A threonine on a β-strand lies in the middle of this site, touched by three side chains of the starting binder, with a helix and an acidic loop nearby. The target is a bacterial nucleotidyltransferase, and the binder is a nanobody. All structures and binding effects here are computed predictions, not experimental findings.

Target sequence: METQISEQIETLVNKLKEKFNVRQVFIFGSQAYGKPDGESDIDLCVITDLKNKRKIDIIRDIRRELIDLISSPIDILVYTEKEFNERADLRSTLEYKILLDGTKVYG

Starting nanobody: QLQLVESGGGLVQAGGSMRLSCAASGSDSVIQMGWHRQAPGKQRELVAAIVLSNIQYDDSVKGRFTISRDNTKNTVYLQMNSLKVEDTAVYYCARWVISSNRLRHYWGQGTQVTVSS

Structure prediction before any mutation:
Amino acid sequence: METQISEQIETLVNKLKEKFNVRQVFIFGSQAYGKPDGESDIDLCVITDLKNKRKIDIIRDIRRELIDLISSPIDILVYTEKEFNERADLRSTLEYKILLDGTKVYG
Amino acid sequence: QLQLVESGGGLVQAGGSMRLSCAASGSDSVIQMGWHRQAPGKQRELVAAIVLSNIQYDDSVKGRFTISRDNTKNTVYLQMNSLKVEDTAVYYCARWVISSNRLRHYWGQGTQVTVSS
């Protein structure tokens, strides 16, 4: 069971590395923040170099690659490294909470 | 569903060692397991984690703390060596679990670690 989940997540990470040159990837639950033992839908945070692409185009392409791996809708957030770090320095932001409670599965 | 039971905290002199344990009851699909700490008046911070098959440490504890796992006991350990007064905090074990396509955060109740000079 644990090995099956970890293999699925490793497959997801490898696809992101292969096709999108990502620098960091987090899995997190935006609906569970501020709650002890909270539960959430699964969210994905991808830190990458945009290379003159729009975030919405990158999100669309990532979602297309993941359609066979994840059966439910997920939120996908895309940041540059500079942008993410600037937001995460502020303790009230989602990005700060991603660093605190998220799972860094790559980077 | 999933309960985390911490043990091992207490009082220790600087330079000493201590081992924390966290046993989980229940079956789970764990993506991250590890330890966080919170000192008085400070934000909770990650100390050490096993993320899938990889180990991550906060820079302040690298070389002094070692996280490990015993799968047969469903238990995660934190070996803390060369303890400093700055390591004084409540230590929480935590697990992030994916089950039924949902992400769930489980926290232990916390155990006090006090390092005296």
């Amino acid at each position: 069971m644990e090995t099956q989940i970890s293999e699925q997540i490793e497959t997801l990470v490898n696809k992101l590395k292969e096709k999108f040159n990502v620098r960091q990837v987090f899995i997190f639950g935006s609906q569970a923040y501020g709650k002890p033992d909270g539960e959430s839908d699964i969210d994905l945070c991808v830190i990458t170099d945009l290379k003159n692409k729009r975030k919405i185009d990158i999100i669309r392409d990532i979602r297309r690659e993941l359609i066979d791996l994840i059966s439910s809708p997920i939120d996908i957030l895309v940041y540059t490294e500079k942008e993410f770090n600037e937001r995460a320095d502020l303790r009230s932001t989602l990005e700060y909470k991603i660093l605190l409670d998220g799972t860094k599965v790559y980077g | 569903q999933l309960q985390l039971v911490e043990s091992g905290g207490g009082l220790v002199q600087a330079g000493g060692s201590m081992r924390l344990s966290c046993a989980a009851s229940g079956s789970d699909s764990v993506i991250q397991m590890g330890w966080h700490r919170q000192a008085p008046g400070k934000q909770r911070e990650l100390v050490a984690a096993i993320v899938l098959s990889n180990i991550q440490y906060d820079d302040s504890v690298k070389g002094r703390f070692t996280i490990s796992r015993d799968n047969t006991k469903n238990t995660v350990y934190l070996q803390m060596n060369s303890l400093k007064v700055e390591d004084t905090a409540v230590y929480y074990c935590a697990r992030w679990v994916i089950s039924s396509n949902r992400l769930r955060h489980y926290w232990g109740q916390g155990t006090q670690v006090t390092v005296s000079s």

Numbering runs sequentially along each chain, without an antibody scheme. Every mutation is in the binder, and each mutant is compared with the parent, the best design so far.

Q: Hypothetically, would W96K, in CDR3, make the nanobody worse or better at binding?

A: Better, by prediction, and it becomes the parent. Trp96 hydrogen-bonds to the backbone of target Asp101. Lysine keeps that bond and adds others to target Thr103 and the Gly102 backbone, probably because its flexible, charged tip can reach several oxygens.

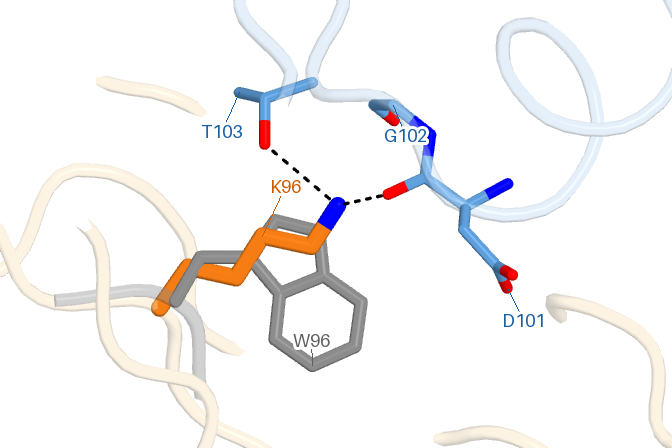
W96K, with the old side chain gray, the new one orange, and target Asp101, Gly102 and Thr103 blue. These views use one predicted model apiece and draw its polar contacts as dashes; only those that persist from model to model count as bonds in the text.

Q: What's S99R, also in CDR3, likely to do to binding?

A: Likely nothing, so the parent stays. Neither serine nor arginine makes a lasting contact with the target here.

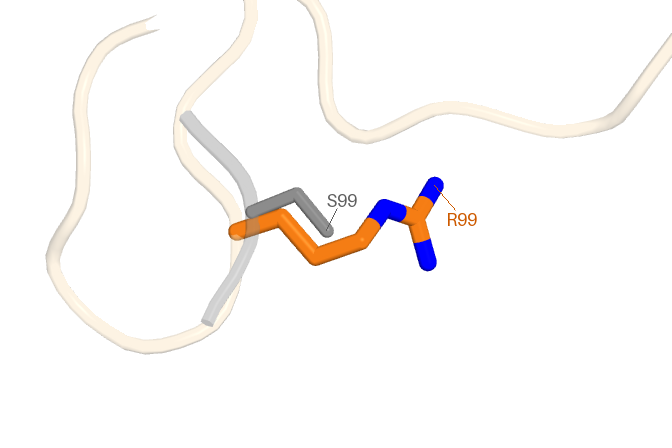
S99R, with no target residue near enough to draw.

Q: How would you predict I98L, in CDR3, affects complex formation?

A: It is predicted to be disfavoured. Ile98 rests against target Ile5 and Ile42. Leucine keeps both and reaches target Ile9, while binder Asn101 gains a backbone bond to target Ile42. These contacts do not explain the decline.

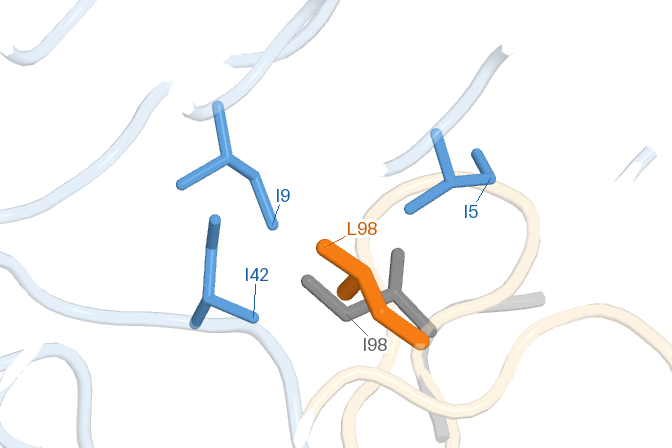
I98L beside target Ile5, Ile9 and Ile42.

Q: Is the CDR3 mutant L103E predicted to bind more strongly?

A: No, it is predicted to bind more weakly. Binder Leu103 lies against target Phe28 and pairs backbones with target Ser40. Glutamate trades both for a bond to the backbone of target Gly29, and the nanobody shifts, losing several CDR1 contacts. A charge probably suits this hydrophobic spot poorly.

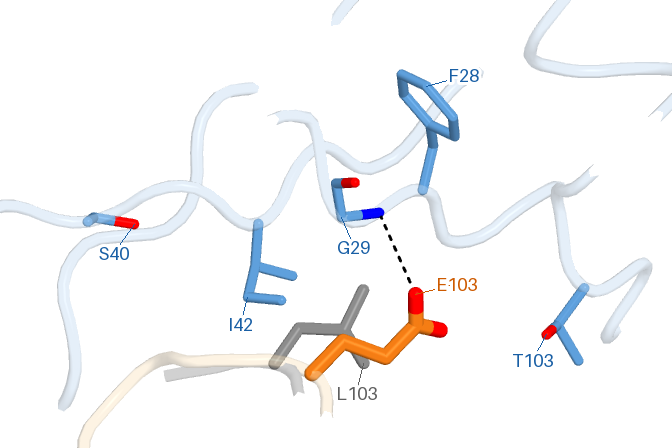
L103E among target Phe28, Gly29, Ser40, Ile42 and Thr103.

Q: Would I98T make for worse binding or better?

A: Worse, in the model. Threonine still touches target Ile5 and Ile42, but binder Leu52 loses target Ile9. A smaller, more polar side chain may be a poorer partner for two isoleucines.

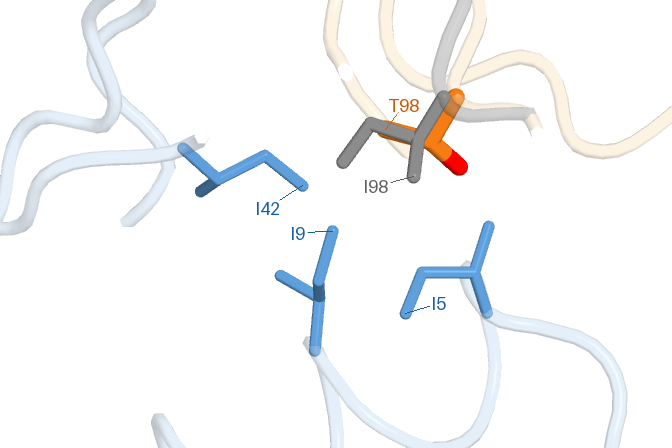
I98T beside target Ile5, Ile9 and Ile42.

Q: What's L103H likely to do to binding?

A: Likely diminish it. Histidine gives up target Phe28 and Ser40 and hydrogen-bonds to target Thr103, which loses its bond to binder Gln32 and its contact with binder Val51. Gains elsewhere do not compensate. As with glutamate, a polar group seems unable to fill leucine's role.

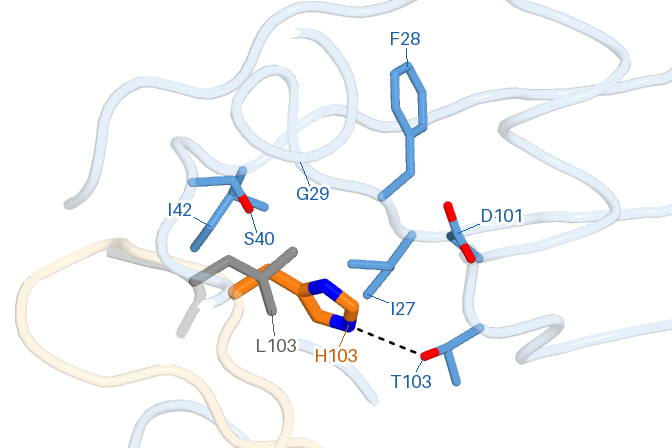
L103H with target residues including Phe28, Ser40 and Thr103.

Q: What outcome do you predict for I98Y?

A: Complex formation is predicted to be strongly disfavoured, and the nanobody can no longer be placed reliably. The ring may be too large for isoleucine's space beside target Ile5 and Ile42.

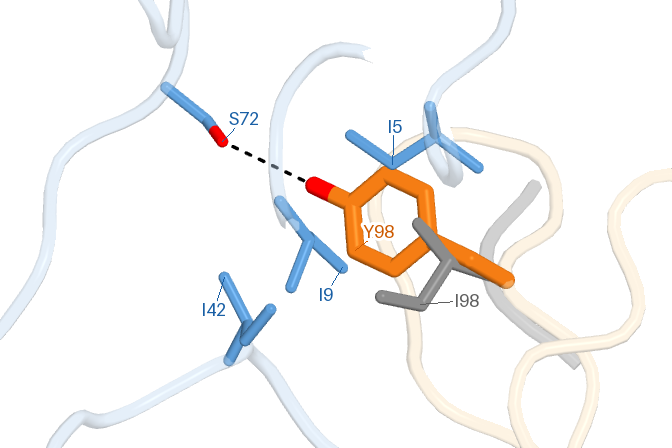
I98Y with target Ile5, Ile9, Ile42 and Ser72.

Q: Is R104H, in CDR3, expected to tighten binding?

A: No, predicted binding is comparable, and the parent stays. Histidine still touches target Glu39 but lacks arginine's salt bridge to it, suggesting that this bridge contributes little.

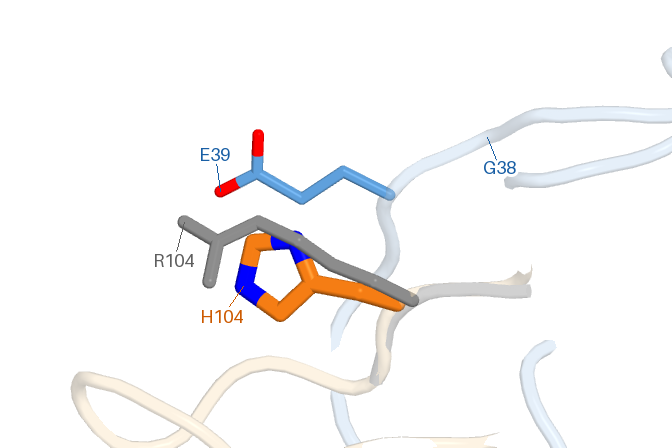
R104H beside target Gly38 and Glu39.

Q: Hypothetically, would I31P, in CDR1, worsen binding or improve it?

A: Predicted binding is far worse. Ile31 touches target Ile9 and Thr103, whereas the mutant yields no dependable arrangement. Proline restricts the backbone and removes its amide hydrogen, which may distort the loop.

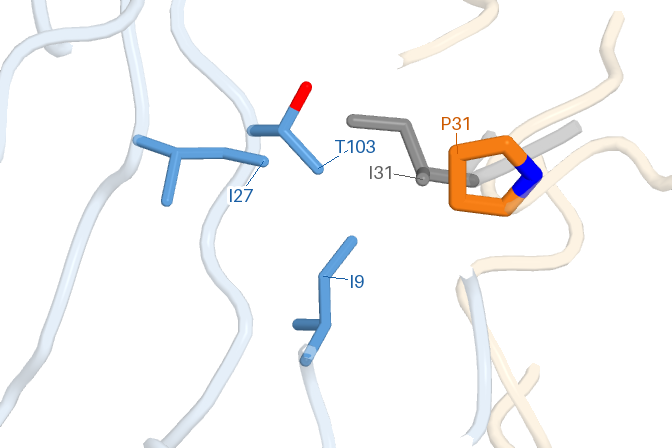
I31P with target Ile9, Ile27 and Thr103.

Q: What's R102K, in CDR3, likely to do?

A: Likely nothing, and it is not kept. Arg102 forms salt bridges with Glu39 and Asp41 in the target's acidic loop and touches Ser40 between them. Lysine keeps the Asp41 bridge and the packing against Glu39, apparently at no cost.

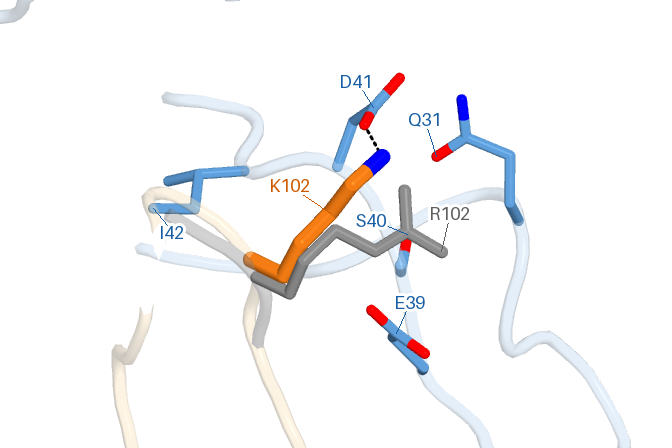
R102K with target residues including Glu39, Ser40 and Asp41.

Q: How do you expect S53R, in CDR2, to affect complex formation?

A: It is predicted to leave it about the same, so serine stays. Ser53 only grazes Glu10 on the target's helix, while arginine lies against it and forms a salt bridge. The cost of immobilising and desolvating arginine may cancel the gain.

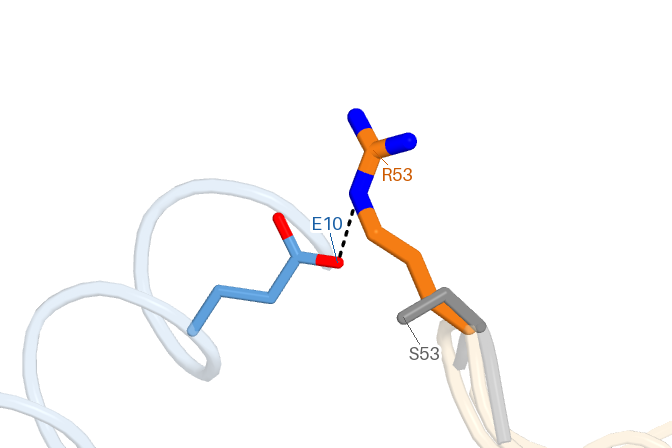
S53R beside target Glu10.

Q: Is the CDR1 mutant S29D predicted to bind more strongly?

A: Yes, modelled binding is stronger, and S29D joins W96K in the parent. Ser29 simply touches target Ile5. Aspartate sits against target Gln4 and Ser6, hydrogen-bonding to the Ser6 side chain and the backbones of Ile5 and Ser6. The helix begins here, and its free amide groups probably welcome a negative charge. Binder Ile31 and Leu52 leave target Ile9 and pick up target Ile27 and Glu10, respectively.

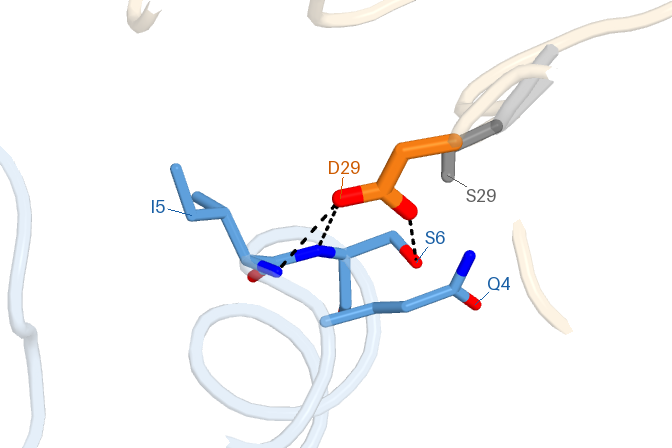
S29D beside target Gln4, Ile5 and Ser6.

Q: Would Q32E, in CDR1, make this binder worse or better?

A: Worse, by prediction. Like glutamine, glutamate touches and hydrogen-bonds to target Thr103. Although some contacts appear elsewhere, binder Asp29 loses target Gln4 and its bonds to the helix backbone. A second negative charge in the loop may unsettle it.

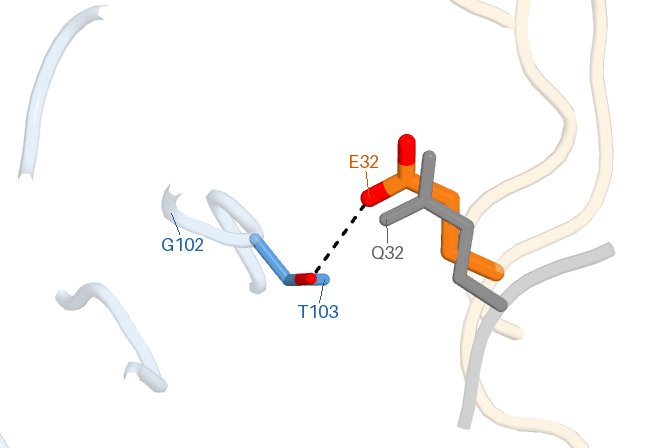
Q32E beside target Gly102 and Thr103.

Q: What's I31L likely to do to binding?

A: Likely enhance it, and the parent now carries it too. Ile31 touches target Ser6 and Ile27, whereas leucine spans the target's strand residues Ile27 and Thr103. Binder Ile98 gains target Ser6, and binder Arg104 loses its bridge to target Glu39. Branching farther from the backbone may fit the strands better.

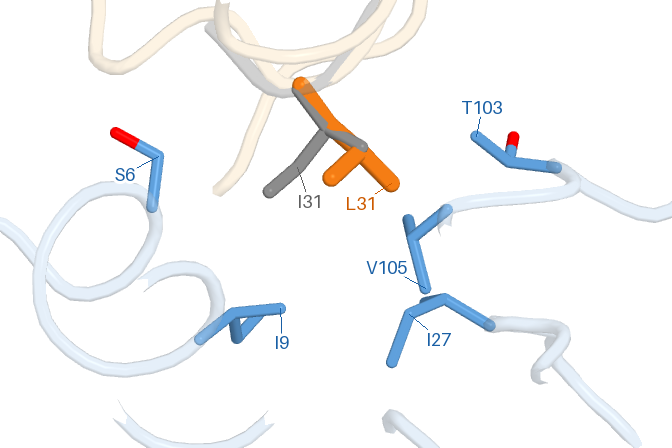
I31L among target Ser6, Ile9, Ile27, Thr103 and Val105.

Q: With Leu31 now next door in the binder, what do you predict for Q32E?

A: Complex formation is again predicted to be disfavoured. The contacts with target Thr103 persist, but binder Ile98 loses target Ser6. Binder Asp29 holds this time, so its disturbance cannot explain both results. The charge itself may be unwelcome.

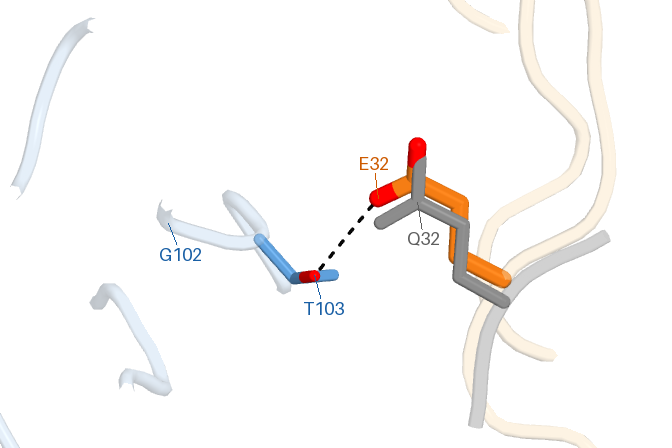
Q32E with target Gly102 and Thr103.

Q: Is Q32R predicted to bind more strongly?

A: No, predicted binding is far weaker, and no trustworthy complex emerges. Arginine may be too long for glutamine's place against target Thr103. Together with glutamate, it suggests a preference for a neutral side chain.

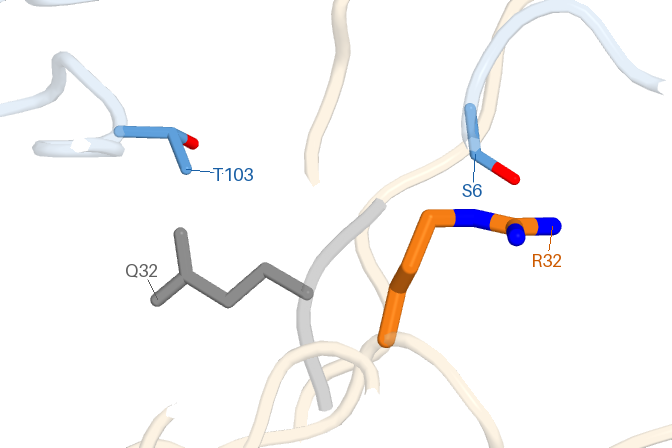
Q32R laid onto the parent's pose, with target Ser6 and Thr103.

Q: Hypothetically, would M33T, in CDR1, make binding worse or better?

A: Worse, as computed. Neither residue steadily touches the target, yet binder Ser53 loses a hydrogen bond to target Glu10, and binder Ile98 loses target Ser6. Methionine may support the binding loops from within.

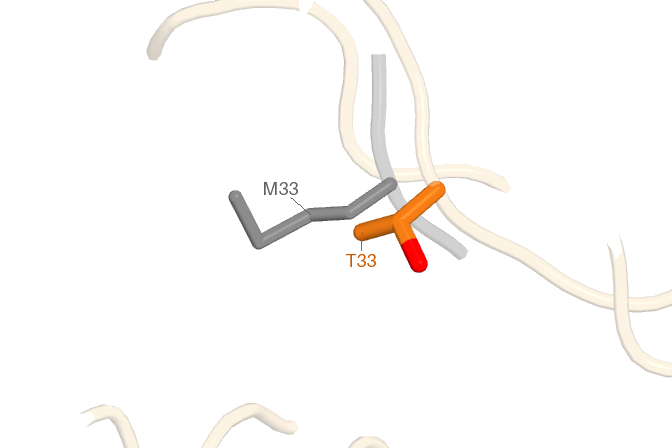
M33T, with no target residue near enough to draw.

Q: What's R102L likely to do to binding?

A: Likely nothing, so arginine stays. Leucine gives up the contact with target Glu39 and the salt bridge to target Asp41, but lies against Ser40 and Asp41. Since both lysine and leucine are tolerated, positive charge seems optional here.

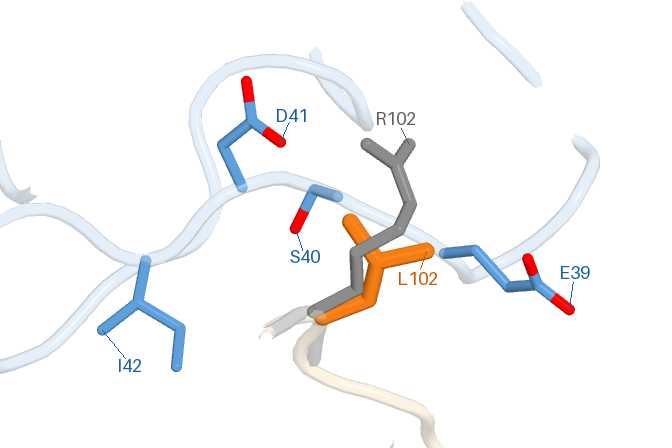
R102L beside target Glu39, Ser40, Asp41 and Ile42.

Q: How would you predict D29N affects complex formation?

A: It is predicted to be disfavoured. Asparagine loses aspartate's hydrogen bonds and merely touches target Ile5, as serine does. Elsewhere, contacts are lost on the target's helix and gained on its acidic loop. Asparagine and aspartate are nearly the same size, which points to the carboxylate as the useful feature.

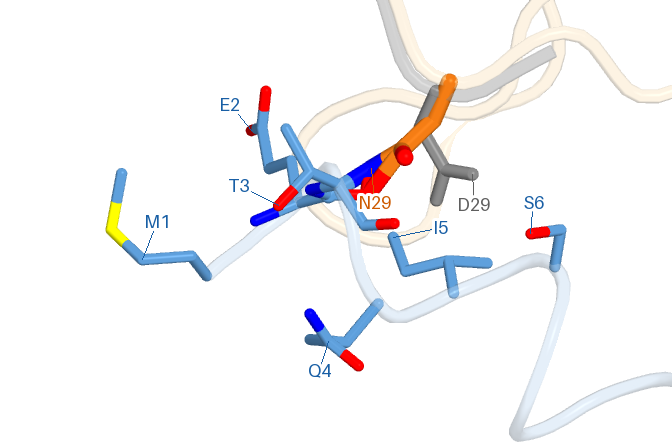
D29N with target residues Met1 through Ser6.

The best design carries S29D, I31L and W96K. It is predicted to bind far better than the starting nanobody, with moderate confidence in the modelled interface.

Final sequence: QLQLVESGGGLVQAGGSMRLSCAASGSDDVLQMGWHRQAPGKQRELVAAIVLSNIQYDDSVKGRFTISRDNTKNTVYLQMNSLKVEDTAVYYCARKVISSNRLRHYWGQGTQVTVSS

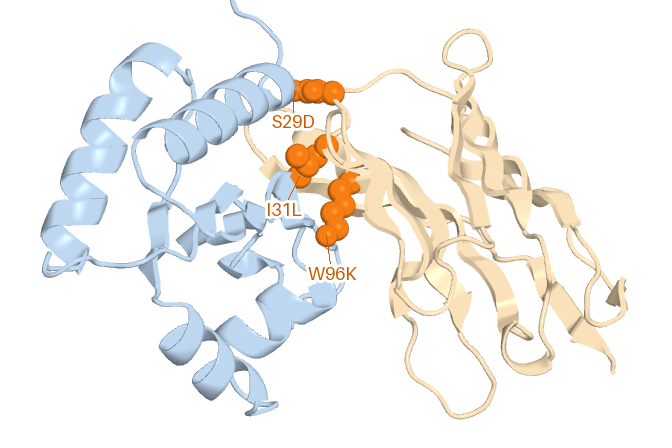
The final complex, target pale blue and binder pale orange, with the side chains that differ from the start as orange spheres.

For this target, the predictions favour aspartate at binder position 29 to meet the start of the helix, leucine at 31 to cover target Ile27 and Thr103, and lysine at 96 to bond with target Thr103 and the Asp101 backbone. They also favour keeping the binder's neutral Gln32 against target Thr103, its hydrophobic Ile98 against target Ile5 and Ile42, its Leu103 against target Ile27 and Phe28, and its Met33 despite the lack of direct contact.

In the binder, they argue against proline at 31, either charge at 32, polar replacements at 103, and even close substitutes such as asparagine at 29 or leucine at 98. Salt bridges gained or lost at 53, 102 and 104 make little predicted difference, so well-placed hydrogen bonds and closely fitting hydrophobic side chains appear to matter more.